Designing a minibinder against SepF

A tryptophan on a strand is the most distinctive residue of this site on the bacterial cell division protein SepF, where hydrophobic side chains mix with several charged ones. All structures here are modeled, and every statement about binding is a computed prediction rather than a measurement.

Target sequence: MVQHHSPINPIVPNYKDFEIVVLEIHSEQDTEKALQILRQRKPVILKLTRLKPEKAQRVVDWMAGGTHAIDGRTLWIGEQTFLFVPSSVQIVSSKNKPVSISPQVVKK

Starting binder: SGPPTPEERLEYVIFAVQVLRAHGETELALEIARSSYRFFKAREAKLSPDARAVLAELRQIVEELEREVRAAQ

A model of the two together, with the target as the first chain:
Amino acid sequence: MVQHHSPINPIVPNYKDFEIVVLEIHSEQDTEKALQILRQRKPVILKLTRLKPEKAQRVVDWMAGGTHAIDGRTLWIGEQTFLFVPSSVQIVSSKNKPVSISPQVVKK
Amino acid sequence: SGPPTPEERLEYVIFAVQVLRAHGETELALEIARSSYRFFKAREAKLSPDARAVLAELRQIVEELEREVRAAQ
Repeated sequence: MVQHHSPINPIVPNYKDFEIVVLEIHSEQDTEKALQILRQRKPVILKLTRLKPEKAQRVVDWMAGGTHAIDGRTLWIGEQTFLFVPSSVQIVSSKNKPVSISPQVVKK
Repeated sequence: SGPPTPEERLEYVIFAVQVLRAHGETELALEIARSSYRFFKAREAKLSPDARAVLAELRQIVEELEREVRAAQ
């Protein structure tokens, strides 16, 4: 039972090393500012709670299109609150971690 | 790309919340954590066991943030 696989060990990130830009959107016109930030490869949280639902949906659709164009991810994360992440930000589930092949005992 | 799974959504929620928390935005982190927790908790029966485990992790983060926010006031 031998597996030829390089392990990728999940690591708890040092969250202080990451940046997220938070924008509260007051009008559909603010969407271009949010897209510009995303193009700079920074994760963006949009709070859309000040918009009526139909306008909020249009902003999200526009942002999702722009995010998709750069291979990013669009995620609902709360009440009228969305996260847009560039492709450079990846979160690896521990469920999907590879099988380890290294010796298992190392002492300091 | 396809829509994220509930497990994946919860993992990104935790990422966003913990980044905000690390930068001192604890009230916003708590707001997002609570809103997402309520949404997925109400739908818990439809979640996979793996997603439920991540939801439990989010619950612990909510409780920690509630204490942090209360202590700062």

The binder's first helix lays Tyr12, Phe15 and Val19 against the target, and its second helix reaches target Trp76 and Ile77. Each step mutates the parent, meaning the best design so far.

1. For binding to the target, Glu11Asn/Val19Leu is predicted to be detrimental. Both first-helix positions keep their partners, but the binder shifts and its Glu8 loses a salt bridge to target Arg73. The larger leucine may displace the helix, although neither mutation is tested alone.

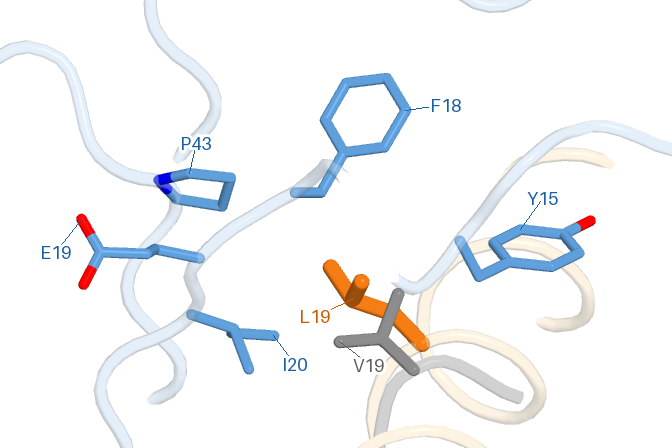
Val19Leu beside target Tyr15, Phe18 and Ile20, with the old side chain gray, the new one orange and target residues blue. These views use one predicted model apiece and draw its polar contacts as dashes; the discussion ignores those that don't recur across predictions.

2. Ala16Leu is likely detrimental to binding, relative to the parent. On the first helix, alanine only grazes target Ile20, Ile45 and Leu83. Leucine packs against Ile20 and Leu83, but binder Phe15 loses target Val89, suggesting that filling this space disturbs a neighbor.

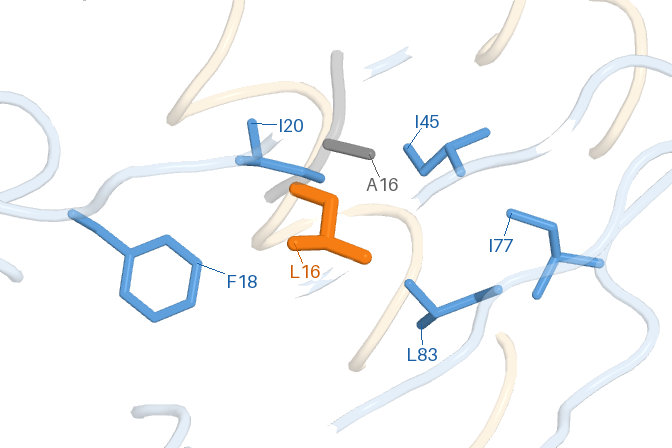
Ala16Leu among target Ile20, Ile45 and Leu83.

3. The complex bearing Ala22Tyr/Ser36Tyr is likely far looser than the parent's. Binder Ala22 originally rests against target Tyr15 and Lys16, while Ser36, on the second helix, skims target Ile77 and Gly78. The variant cannot be placed reliably, so crowding by either ring is only a guess.

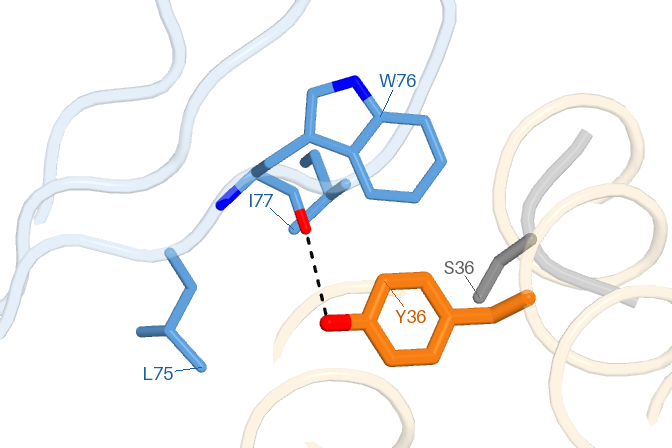
Ser36Tyr near target Leu75, Trp76 and Ile77.

4. Per the model, binding after Val19Gly moves sharply downward. Valine sits against target Tyr15, Phe18 and Ile20, and with glycine no dependable binding arrangement emerges. Glycine removes hydrophobic surface and tends to destabilize helices, and either effect could contribute.

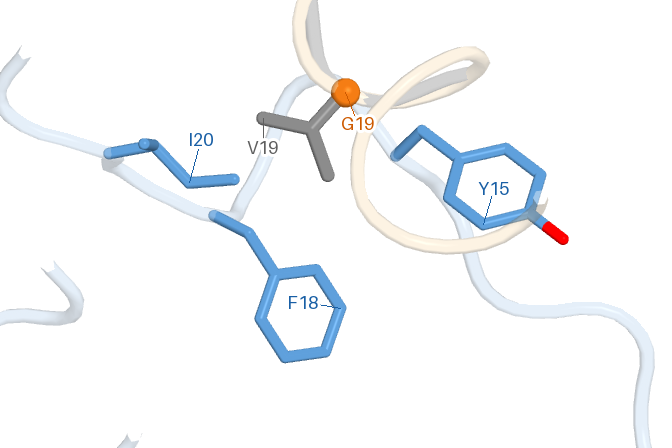
Val19Gly overlaid on the parent's pose, with target Tyr15, Phe18 and Ile20.

5. The Val19Tyr variant shows greatly reduced predicted binding. Tyrosine hydrogen-bonds to the backbone of target Ile20 but trades target Phe18 for Glu19. The binder shifts, and its Ala22 leaves target Tyr15 and Lys16. Together with the leucine and glycine variants, this suggests a space sized for valine.

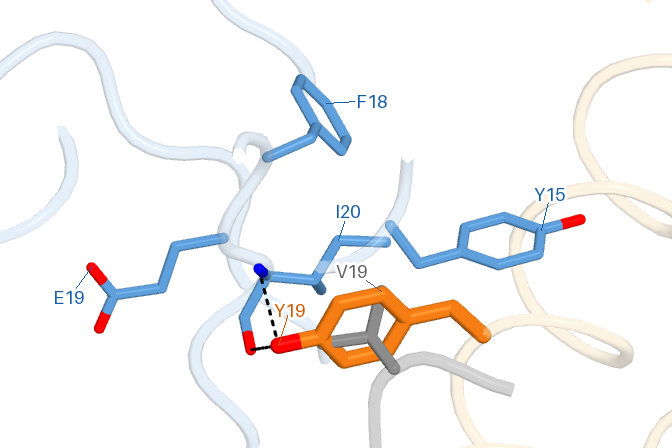
Val19Tyr beside target Tyr15, Phe18, Glu19 and Ile20.

6. Once Phe15Trp is introduced, the modeled interaction strengthens. Tryptophan keeps phenylalanine's contacts with target Tyr15, Phe18, Val89 and Ile91 and adds Ile20, Pro43 and Leu83, although binder Tyr12 lets go of that leucine. The larger indole probably fills this broad hydrophobic patch better. The mutation is carried forward.

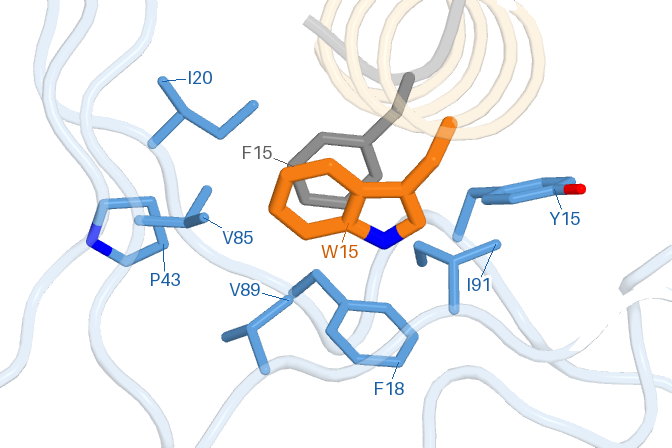
Phe15Trp among target Tyr15, Phe18, Ile20, Pro43, Val89 and Ile91.

7. For binding, Gln18Val/Phe39Tyr is expected to be detrimental. Position 18 on the first helix still meets target Tyr15, and position 39 on the second still meets target Trp76. Binder Ser35 loses its hydrogen bond to the backbone of target Glu79, but the contacts do not reveal which mutation is responsible.

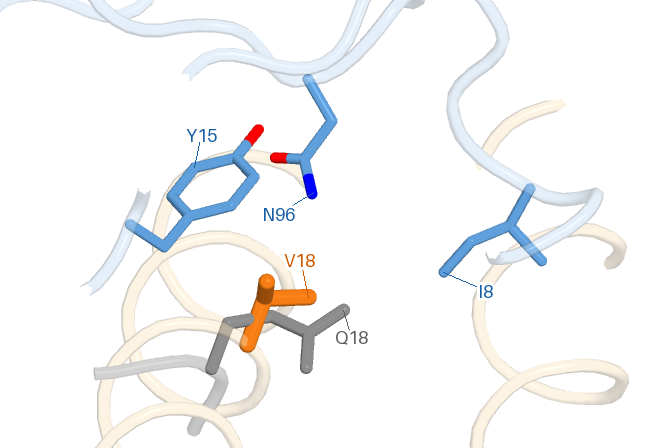
Gln18Val near target Ile8, Tyr15 and Asn96.

8. Tyr12Met is likely very detrimental to binding, relative to the parent. Methionine retains packing against target Leu75, Val85 and Ile91 but lacks tyrosine's hydrogen bond to the backbone of target Val89. Binder His23 also loses its bond to the backbone of target Lys16. A flexible hydrophobic chain seems a poor substitute for a rigid ring with a polar tip.

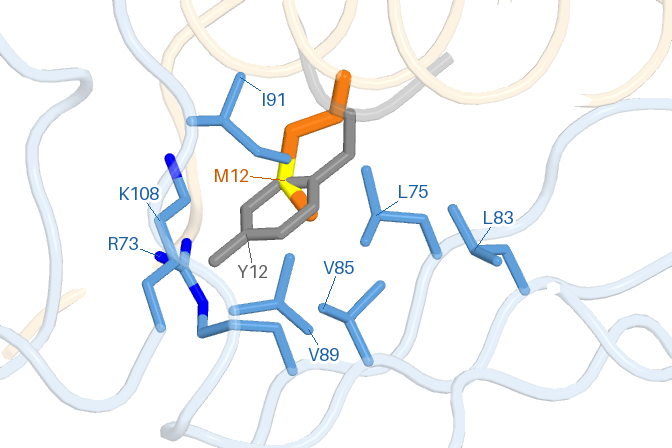
Tyr12Met among target Leu75, Val85, Val89 and Ile91.

9. The complex bearing Trp15Leu is likely looser than the parent's. Leucine reaches target Tyr15, Phe18 and Ile91 but gives up Ile20, Pro43, Leu83 and Val89. As in step 6, this patch appears to reward a large side chain.

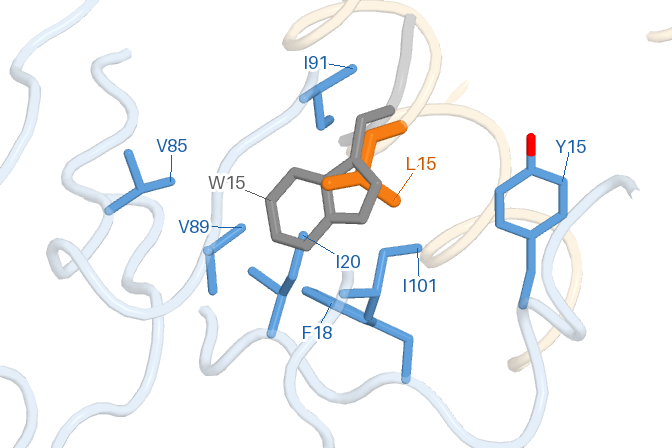
Trp15Leu among target Tyr15, Phe18, Ile20, Val89 and Ile91.

10. Per the model, binding after His23Asn moves upward. At the end of the first helix, histidine hydrogen-bonds to the backbones of target Lys16 and Phe18, whereas asparagine keeps only the Phe18 bond. Elsewhere, binder Arg9 gains a bond to the backbone of target Trp76 and binder Tyr12 regains target Leu83, while some second-helix contacts lapse. The smaller amide may let the first helix settle better. Asn23 joins Trp15 in the parent.

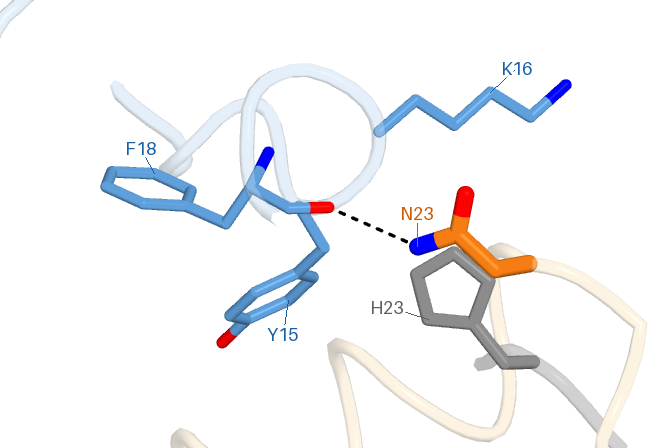
His23Asn beside target Tyr15, Lys16 and Phe18.

11. The Ala16Val/Phe40Met variant shows much weaker predicted binding. Valine presses against target Ile20 and Leu83, while methionine, on the second helix, abandons phenylalanine's contact with target Ile77. Binder Asn23 also loses its bond to target Phe18. Added bulk at position 16 echoes step 2, but the missing ring could matter as much.

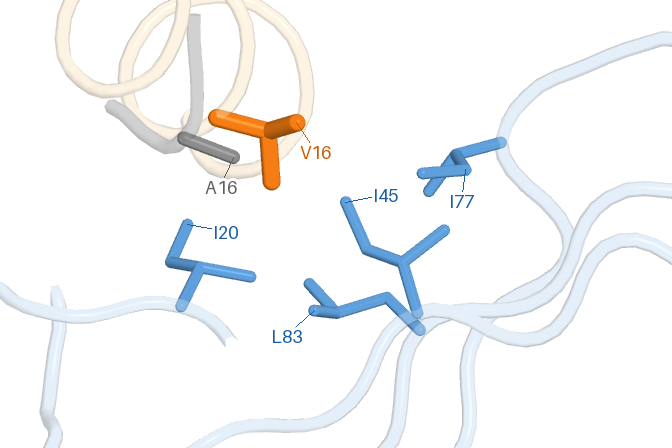
Ala16Val among target Ile20, Ile45, Ile77 and Leu83.

12. Once Glu8Asp/Asn23Met is introduced, the computed interaction weakens greatly. Aspartate, one carbon shorter than glutamate, no longer forms the salt bridge to target Arg73. Methionine touches target Glu19, but its side chain cannot donate a hydrogen bond to the backbone of target Phe18. Two polar links vanish together, so their costs cannot be separated.

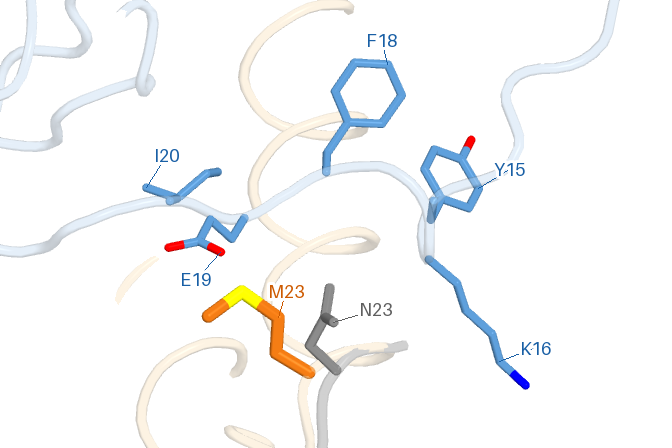
Asn23Met near target Lys16, Phe18 and Glu19.

13. For binding to the target, Asn23Lys is predicted to be detrimental. The hydrogen bond to target Phe18 survives, and binder Trp15 even gains target Val85, so the contacts do not explain the result. Holding a long, flexible lysine in place may carry a cost.

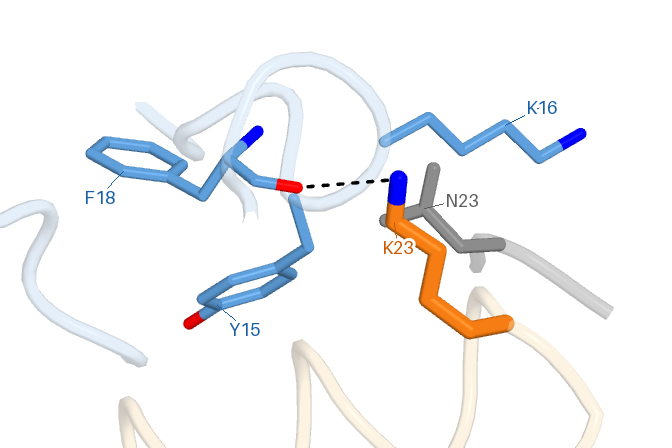
Asn23Lys beside target Tyr15, Lys16 and Phe18.

14. Phe39Lys is likely detrimental to binding, relative to the parent. Phenylalanine now lies across target Trp76, Ile77, Gly78 and Glu79, of which lysine keeps only Trp76. The binder shifts, and its Arg9 loses hold of that tryptophan. A flat ring probably covers this stretch better than a narrow, charged chain.

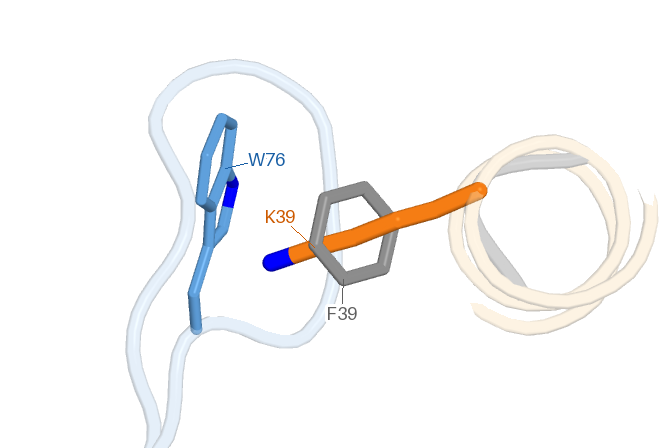
Phe39Lys beside target Trp76, with the parent overlaid on the new pose.

15. The complex bearing Tyr12Phe is likely looser than the parent's. The ring still packs against target Leu75, Leu83, Val85 and Ile91, but the backbone hydrogen bond, made in this parent to target Ile91, disappears. Binder Phe39 also loses target Glu79. Since only the hydroxyl is removed, its bond probably contributes.

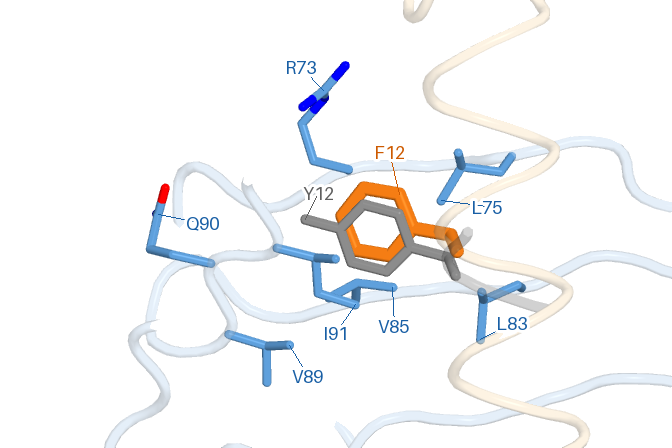
Tyr12Phe among target Leu75, Leu83, Val85 and Ile91.

16. Per the model, binding after Glu11Leu/Glu25Arg moves upward. Leucine stays against target Ser93 without glutamate's hydrogen bond to the backbone of target Ser94. In the binder's loop, Arg25 just brushes target Ile20, where glutamate had no stable partner. These contacts do not explain the gain. Removing negative charge may help, but neither mutation can be credited alone. Both are kept.

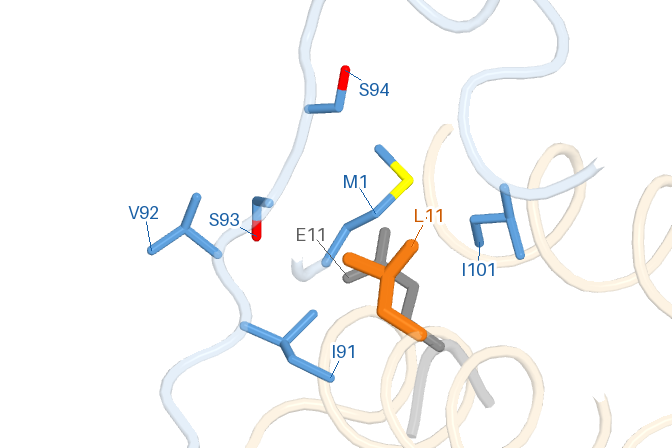
Glu11Leu near target Ile91, Ser93 and Ser94.

The best design is Glu11Leu/Phe15Trp/His23Asn/Glu25Arg. It has a confidently modeled interface and is predicted to bind far better than the starting binder.

Final sequence: SGPPTPEERLLYVIWAVQVLRANGRTELALEIARSSYRFFKAREAKLSPDARAVLAELRQIVEELEREVRAAQ

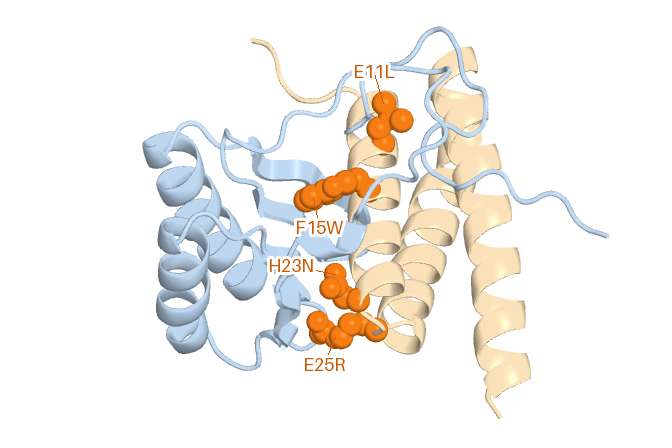
The final complex, with the target pale blue, the binder pale orange and the side chains that differ from the start as orange spheres.

The predictions favor a first helix anchored by two aromatic residues. Binder position 15 does best with tryptophan, spread over target Tyr15, Phe18, Ile20, Pro43, Val89 and Ile91. Binder position 12 prefers tyrosine, which combines packing with a hydrogen bond to the target backbone. Nearby, the binder is best left with compact Val19 and small Ala16.

Around this core, the favored binder has a short hydrogen-bond donor, Asn23, facing target Phe18, and an aromatic Phe39 along the target's Trp76 strand. Paired mutations give weaker support for binder Leu11 and Arg25, for keeping Glu8 opposite target Arg73, and for keeping Phe40 against target Ile77. The predictions disfavor added bulk at binder positions 16 and 19, glycine at 19, and replacing the rings at 12, 15 or 39 with nonaromatic chains.